# Mutating a minibinder against a SpoIIAA-like protein

The binder covers a patch of loops and helices on a SpoIIAA-like protein from Ohtaekwangia, where aromatic and aliphatic side chains lie among polar and acidic ones. All structures and outcomes here are computed, and none has been confirmed by experiment.

Target: MITRLHTVEGITLDFDSSVPYLLATYTGYATSQDFRSHCEFGITCVRQKVAEHGKVAWLTDLRKSEIFMEDDVKWTNEYWNVQVYESGLRYFALVMAENIFAAMNVEEFMEEHKRRKEPLVIKLFSDMESAAAWCREMLAV

Starting binder, 67 residues: SKEEEKERKLERLSEAAEAQLKQIEKMEELIKEIGDKKEKEILKKILEEIKEARAEVVKESEELKKQ

A model of the two together, with the target as the first chain:
């Protein structure tokens, strides 16, 4: 069952109970304010879904995303990734951006995550199908 | 309202263009550090495409301001 949980201009958040995962879908531009608001709401959703289902994965679909502010990319690495891990998230899938600006943001994000050696597992995928399958596989224990 | 939608769209376009400019400037600095001629030329071509993409965002913003 798929449920829409939240929307801001340029970002929707859905829950798929069959995996389970939270799916953030980016379409076009999202302001820094809207991006951070979505991310903060996402932390509460992770906590709630872990409490209700014992587990949840996060899947971000960046295929139609535009650029992110560099400070927001840093904020995500330094704050959001930590907060969702503390809330019970273990697996975070990203689907590759088609836009070159956004793709450069993702490259920086992944490199910084690797450098930080945080326990949250973040993996980049070329398509939604493989990302969703990975989320299912990781949570099937 | 229509004015509120225009203002939100202008804010989005303005933020995107500013973020794009910062990436362009960063890429320009990185290109200066590249010694390999082929790699440098490839990145310069990508940089030109990126500048054109940003110019379209700026143009869209300016056209919206006139409405």
């Amino acid at each position: 069952m798929i449920t829409r949980l939240h929307t801001v201009e340029g970002i929707t958040l859905d829950f798929d109970s069959s995996v389970p995962y939270l799916l953030a879908t980016y379409t076009g531009y999202a302001t820094s304010q809207d991006f951070r608001s979505h991310c903060e709401f996402g932390i509460t959703c992770v906590r709630q879904k872990v409490a209700e289902h014992g587990k949840v994965a996060w899947l971000t679909d960046l295929r139609k995303s535009e650029i992110f502010m560099e400070d927001d990319v840093k904020w995500t690495n330094e704050y959001w990734n930590v907060q969702v891990y503390e809330s019970g998230l273990r697996y975070f899938a990203l689907v590759m951006a088609e836009n070159i600006f956004a793709a450069m943001n993702v490259e920086e994000f992944m490199e910084e995550h690797k450098r930080r050696k945080e326990p949250l597992v973040i993996k980049l995928f070329s398509d939604m199908e493989s990302a969703a399958a990975w989320c299912r596989e990781m949570l099937a224990v | 309202s229509k004015e509120e939608e225009k203002e939100r769209k202008l804010e989005r376009l303005s933020e995107a263009a500013e973020a794009q400019l910062k990436q362009i400037e960063k890429m320009e600095e990185l290109i200066k550090e590249i010694g390999d001629k082929k790699e440098k030329e490839i990145l310069k071509k990508i940089l030109e495409e990126i500048k054109e993409a940003r110019a379209e965002v700026v143009k869209e913003s300016e056209e919206l301001k006139k409405q």

The target's loops contribute Glu9, Tyr29, Thr31 and Glu66 through Met69, while its helices contribute Ser32, Glu70, Ile100, Phe101, Met104, Asn105 and Glu108. Every mutation is in the binder. Each mutant is made from and compared with the template, the best design so far.

## Serine in place of Gln23

Problem: What does serine do in place of Gln23, in the first helix?

Solution: It is predicted to be neutral. Glutamine touches target Ile67, Phe101 and Met104 and hydrogen bonds to Phe101's backbone; serine only touches Phe101. New contacts may compensate: binder Gln20 bonds to target Glu66, and binder Ile24 reaches Phe101.

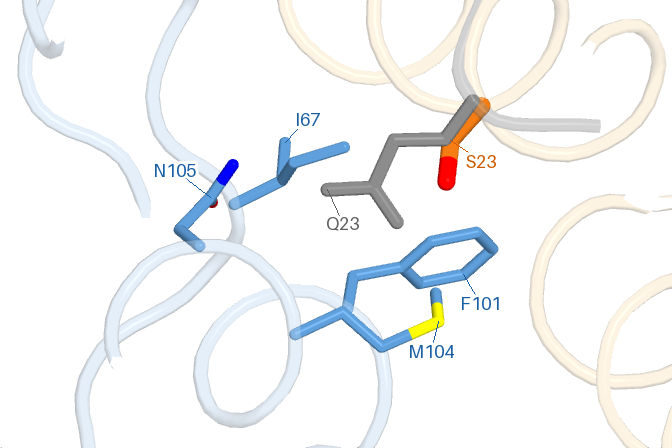
Serine in place of Gln23 near target Ile67, Phe101 and Met104, with the old side chain gray, the new one orange and target residues blue. Only one of the repeated predictions is pictured each time, with dashes for its possible hydrogen bonds; the description keeps to bonds found in a majority of the models.

## Isoleucine in place of Arg12

Problem: How does isoleucine fare in place of Arg12, earlier in that helix?

Solution: Predicted binding hardly changes. Arginine forms a salt bridge with target Glu9, bonds to Tyr29's backbone and touches Thr31. Isoleucine only rests against Glu9 and Tyr29, suggesting that the polar links are dispensable.

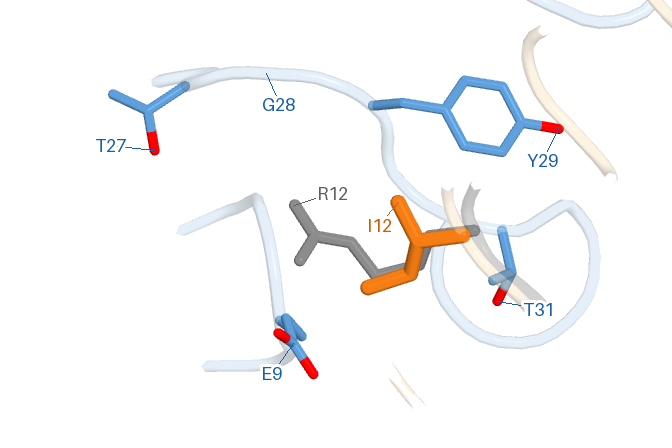
Isoleucine in place of Arg12, beside target Glu9, Tyr29 and Thr31.

## Phenylalanine in place of Gln20

Problem: What follows from phenylalanine in place of Gln20, in the first helix?

Solution: The predicted effect is strongly negative. Glutamine lies against target Ile67 and Phe101, but the mutant cannot be placed reliably. Even with hydrophobic neighbors, a rigid ring may be too bulky here.

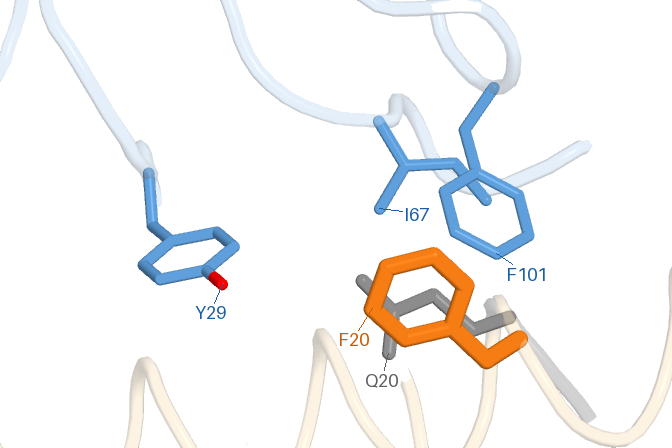
Phenylalanine in place of Gln20, overlaid on the template's pose near target Tyr29, Ile67 and Phe101.

## Asparagine in place of Glu15

Problem: What happens with asparagine in place of Glu15, also in the first helix?

Solution: The modelled interface deteriorates sharply. Glutamate touches target Thr31 and hydrogen bonds to Ser32's backbone, whereas asparagine merely grazes Met69. The shorter, uncharged side chain probably cannot reach that backbone.

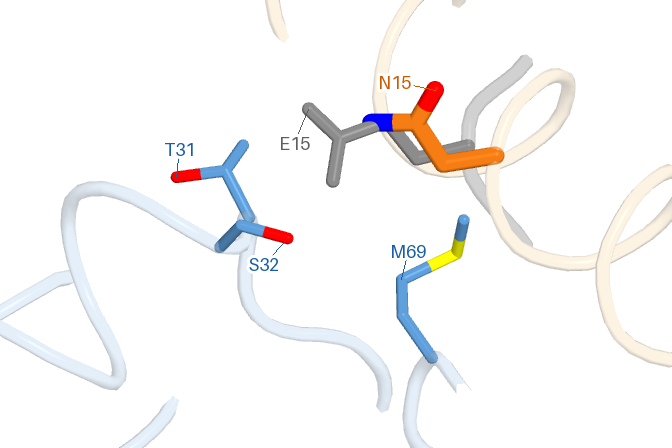
Asparagine in place of Glu15, with target Thr31, Ser32 and Met69.

## Glutamate in place of Arg12

Problem: How does glutamate in place of Arg12 affect the complex?

Solution: It is predicted to impair binding severely. Arginine pairs with target Glu9, while the mutant has no dependable pose. Since uncharged isoleucine is tolerated, repulsion from Glu9 is a likelier cause than the missing salt bridge.

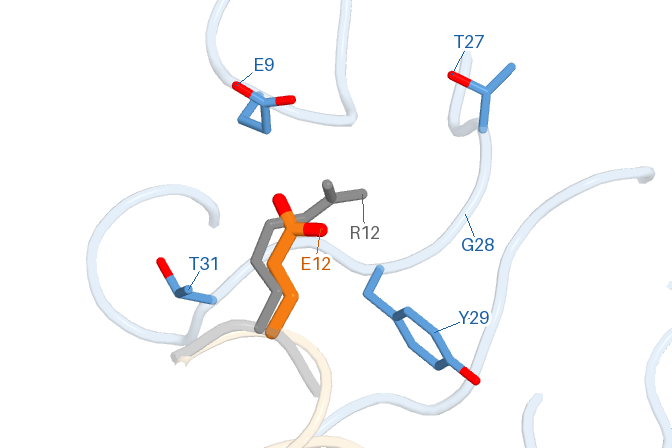
Glutamate in place of Arg12, overlaid on the template's pose near target Glu9, Tyr29 and Thr31.

## Asparagine in place of Leu13

Problem: What does asparagine do in place of Leu13, in the first helix?

Solution: The predicted effect is negligible. Leucine leans on target Tyr29, and asparagine makes no lasting contact, so this hydrophobic contact apparently contributes little.

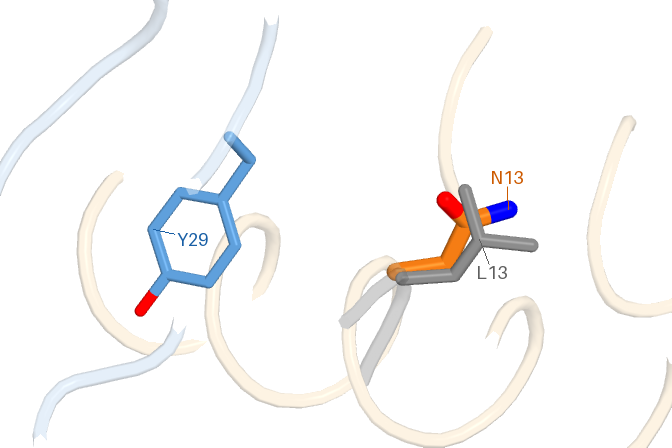
Asparagine in place of Leu13, beside target Tyr29.

## Glutamine in place of Ala16

Problem: How does glutamine fare in place of Ala16, a helical turn further along?

Solution: It is predicted to improve binding, and this mutant becomes the template. Like alanine, glutamine touches target Tyr29, but its longer side chain also hydrogen bonds to Glu66, plausibly explaining the gain. Elsewhere, binder Met27 meets target Met104, while binder Arg12 loses its packing against Tyr29.

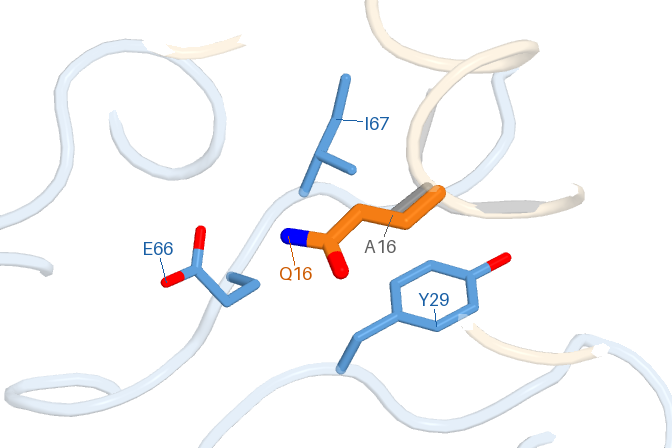
Glutamine in place of Ala16, among target Tyr29, Glu66 and Ile67.

## Phenylalanine in place of Ile50

Problem: What follows from phenylalanine in place of Ile50, in the second helix?

Solution: The modelled interface is about as good as before. Isoleucine touches target Ile100 and Phe101, and the larger ring also reaches Met104. Extra hydrophobic contact brings no evident reward here.

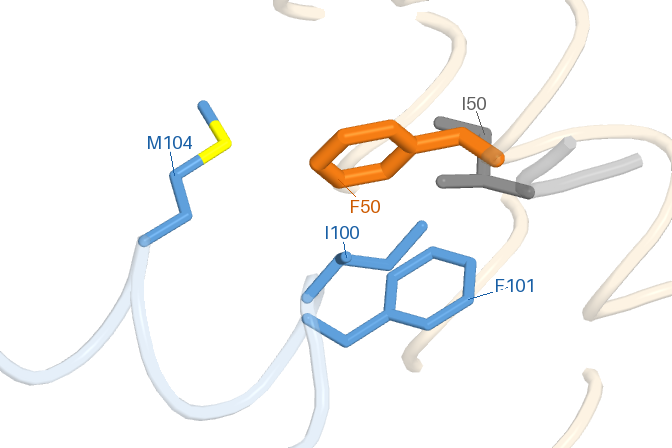
Phenylalanine in place of Ile50, with target Ile100, Phe101 and Met104.

## Aspartate in place of Glu15

Problem: What happens with aspartate in place of Glu15?

Solution: The mutation is computed to be unfavorable. In the current template, glutamate touches target Tyr29 and Thr31 and hydrogen bonds to Tyr29 and Ser32's backbone. Aspartate retains only the packing against Tyr29. It has the same charge but is one carbon shorter, so reach appears to matter.

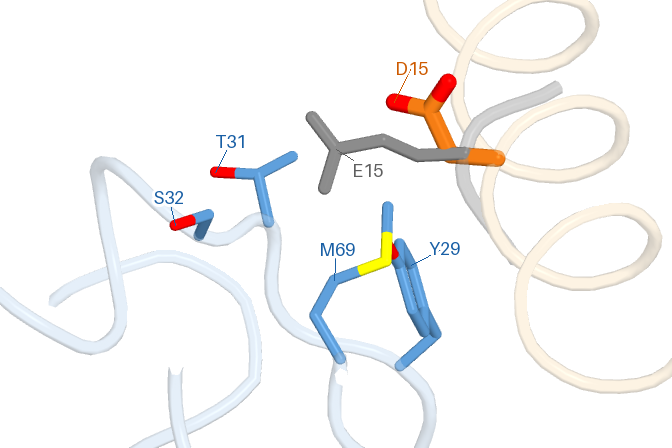
Aspartate in place of Glu15, near target Tyr29, Thr31 and Ser32.

## Leucine in place of Met27

Problem: What does leucine do in place of Met27, late in the first helix?

Solution: It is predicted to be neutral. Methionine touches target Met104, while the shorter, branched leucine has no stable partner. That contact seems to be peripheral.

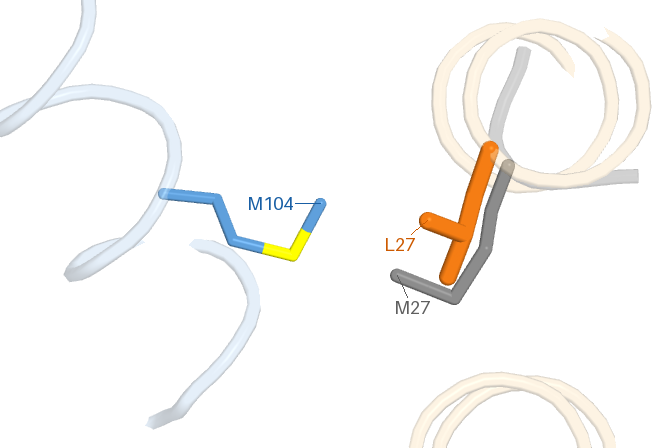
Leucine in place of Met27, beside target Met104.

## Arginine in place of Ala19

Problem: How does arginine fare in place of Ala19, midway along the first helix?

Solution: It is predicted to be highly deleterious. Alanine nestles against target Ile67 and Met69, but with arginine no trustworthy pose emerges. A long, charged side chain probably cannot fit this close, hydrophobic spot.

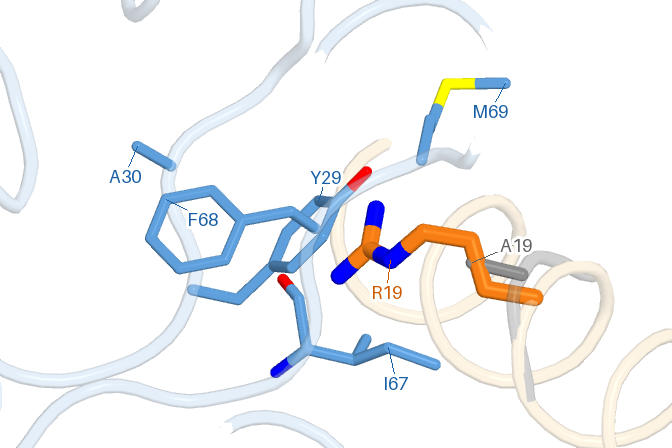
Arginine in place of Ala19, overlaid on the template's pose near target Ile67, Phe68 and Met69.

## Glutamine in place of Arg8

Problem: What follows from glutamine in place of Arg8, near the binder's N-terminus?

Solution: Predicted binding stays about the same. Neither side chain contacts the target consistently. Binder Arg12 loses its salt bridge to target Glu9, again suggesting that this pairing is optional.

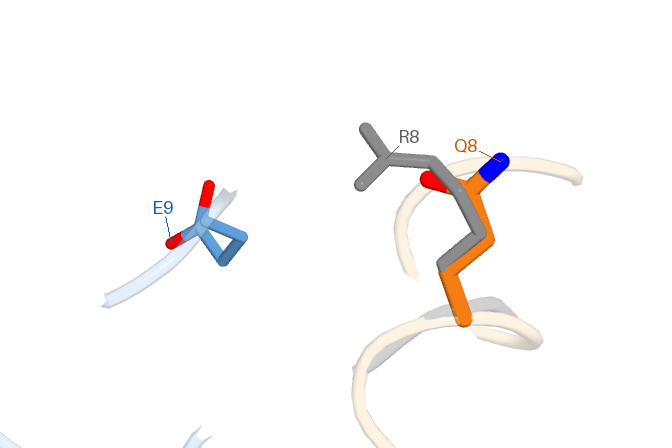
Glutamine in place of Arg8, with target Glu9.

## Lysine in place of Arg8

Problem: What happens with lysine in place of Arg8?

Solution: The predicted effect is neutral. Lysine keeps the positive charge and, like arginine, has no regular target partner. Binder Gln16 gains packing against target Glu66, and binder Ile24 against Phe101, without apparent benefit.

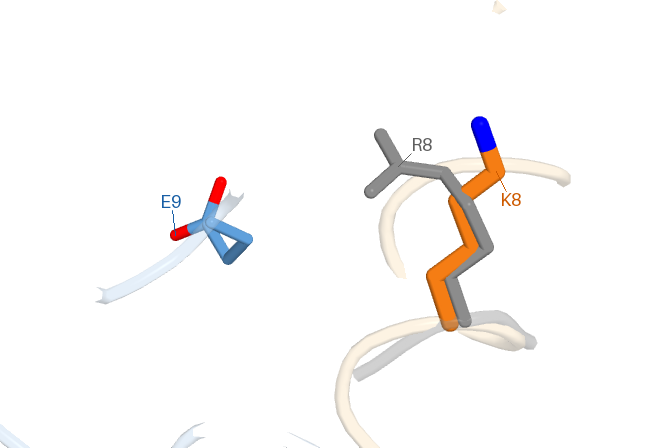
Lysine in place of Arg8, with target Glu9.

## Glutamine in place of Ile50

Problem: How does glutamine in place of Ile50 affect the complex?

Solution: The modelled interface improves, and this mutant becomes the template, retaining Gln16. Glutamine touches target Ile100 and Phe101 just as isoleucine does. Binder Ile24 now meets Phe101, but it does so in several neutral mutants too, so the contacts leave the gain unexplained.

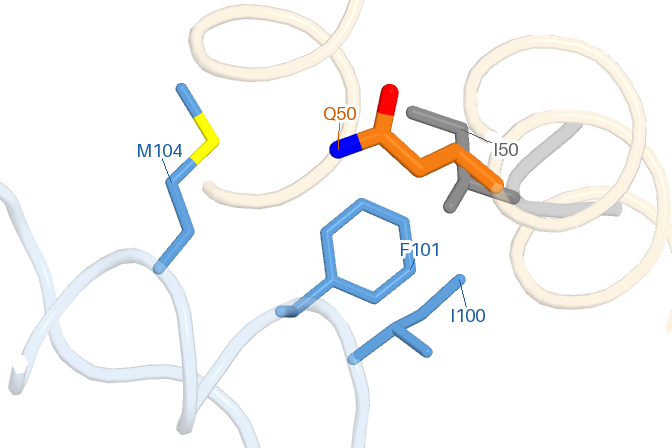
Glutamine in place of Ile50, near target Ile100, Phe101 and Met104.

## Lysine in place of Arg12

Problem: What does lysine do in place of Arg12?

Solution: It is computed to make little difference. Lysine preserves arginine's salt bridge to target Glu9 and its contact with Thr31, adding packing against Tyr29 and a bond to that residue's backbone. Either basic side chain seems to suit the acidic neighbor.

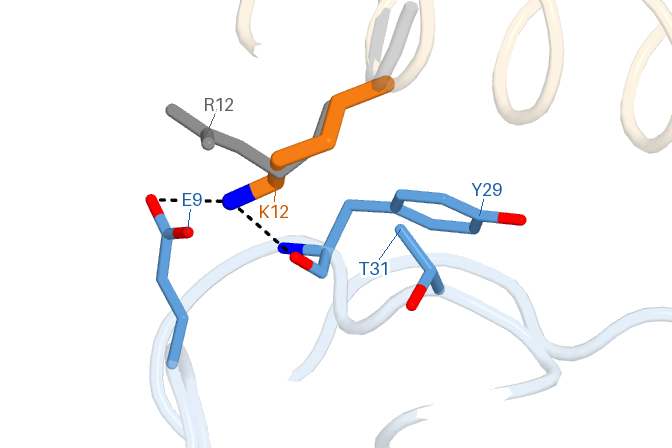
Lysine in place of Arg12, beside target Glu9, Tyr29 and Thr31.

## Serine in place of Gln23, with Gln16 and Gln50

Problem: How does serine fare in place of Gln23 on the current template?

Solution: It is again predicted to be neutral. Serine still touches target Phe101 but gives up the backbone hydrogen bond and the contacts with Ile67 and Met104. Binder Ile46 takes over from Gln50 against target Ile100, and binder Glu15 reaches target Met69, perhaps offsetting the losses.

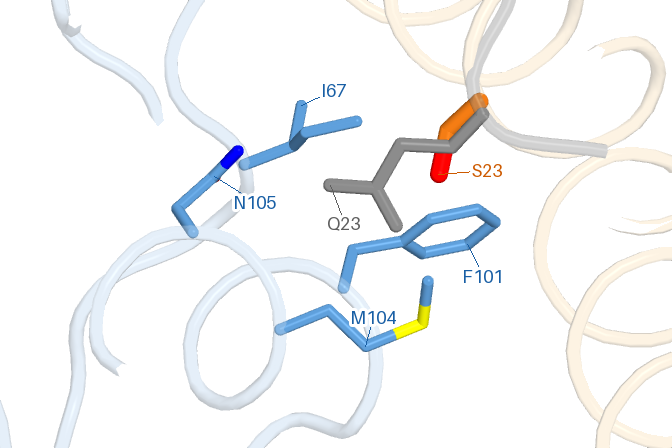
Serine in place of Gln23, near target Ile67, Phe101 and Met104.

## Isoleucine in place of Glu15

Problem: What follows from isoleucine in place of Glu15?

Solution: The mutation is computed to be very unfavorable. Isoleucine cannot make glutamate's hydrogen bonds to target Tyr29 and Ser32, and it holds no lasting contact. The binder adopts a different pose, suggesting that glutamate helps to position it.

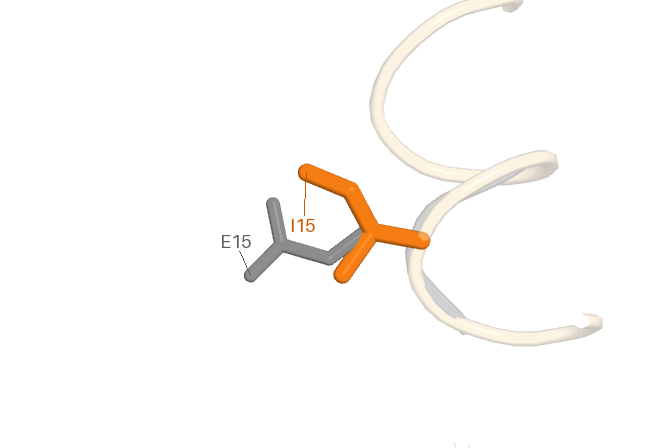
Isoleucine in place of Glu15, with the template overlaid on the new pose and no target residue close enough to draw.

## What this target wants from a binder

The best design has glutamine in place of both Ala16 and Ile50. Its interface is modelled with confidence, and it is predicted to bind far better than the starting design.

Final binder: SKEEEKERKLERLSEQAEAQLKQIEKMEELIKEIGDKKEKEILKKILEEQKEARAEVVKESEELKKQ

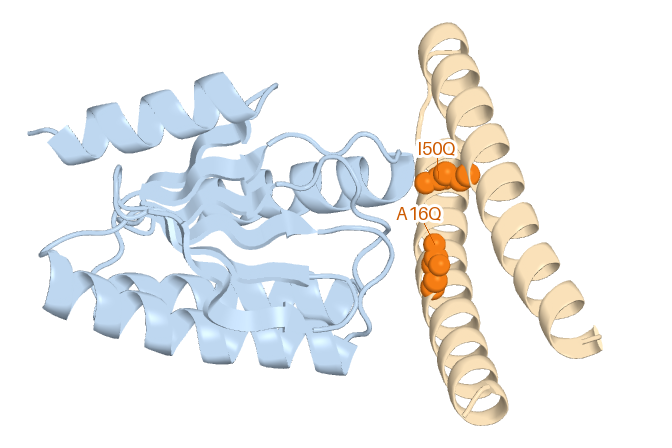
The final complex, with the target pale blue, the binder pale orange and the mutated side chains as orange spheres.

The predictions favor a first helix that combines long polar side chains with a close fit. Binder Glu15 reaches target Tyr29 and Ser32's backbone, and shorter or hydrophobic replacements are computed to be unfavorable. Binder Gln16 adds a hydrogen bond to target Glu66. Small Ala19 and flexible Gln20 suit the surface around target Ile67, where arginine at 19 and phenylalanine at 20 are best avoided. On the second helix, glutamine at 50 is favored over isoleucine or phenylalanine beside target Ile100 and Phe101.

Binder position 12 accepts arginine, lysine or isoleucine, but the predictions argue against glutamate so near target Glu9. Positions 8, 13, 23 and 27 tolerate the mutations tried. Binder Lys26 forms modelled salt bridges with target Glu70 and Glu108, although no mutant tests their importance.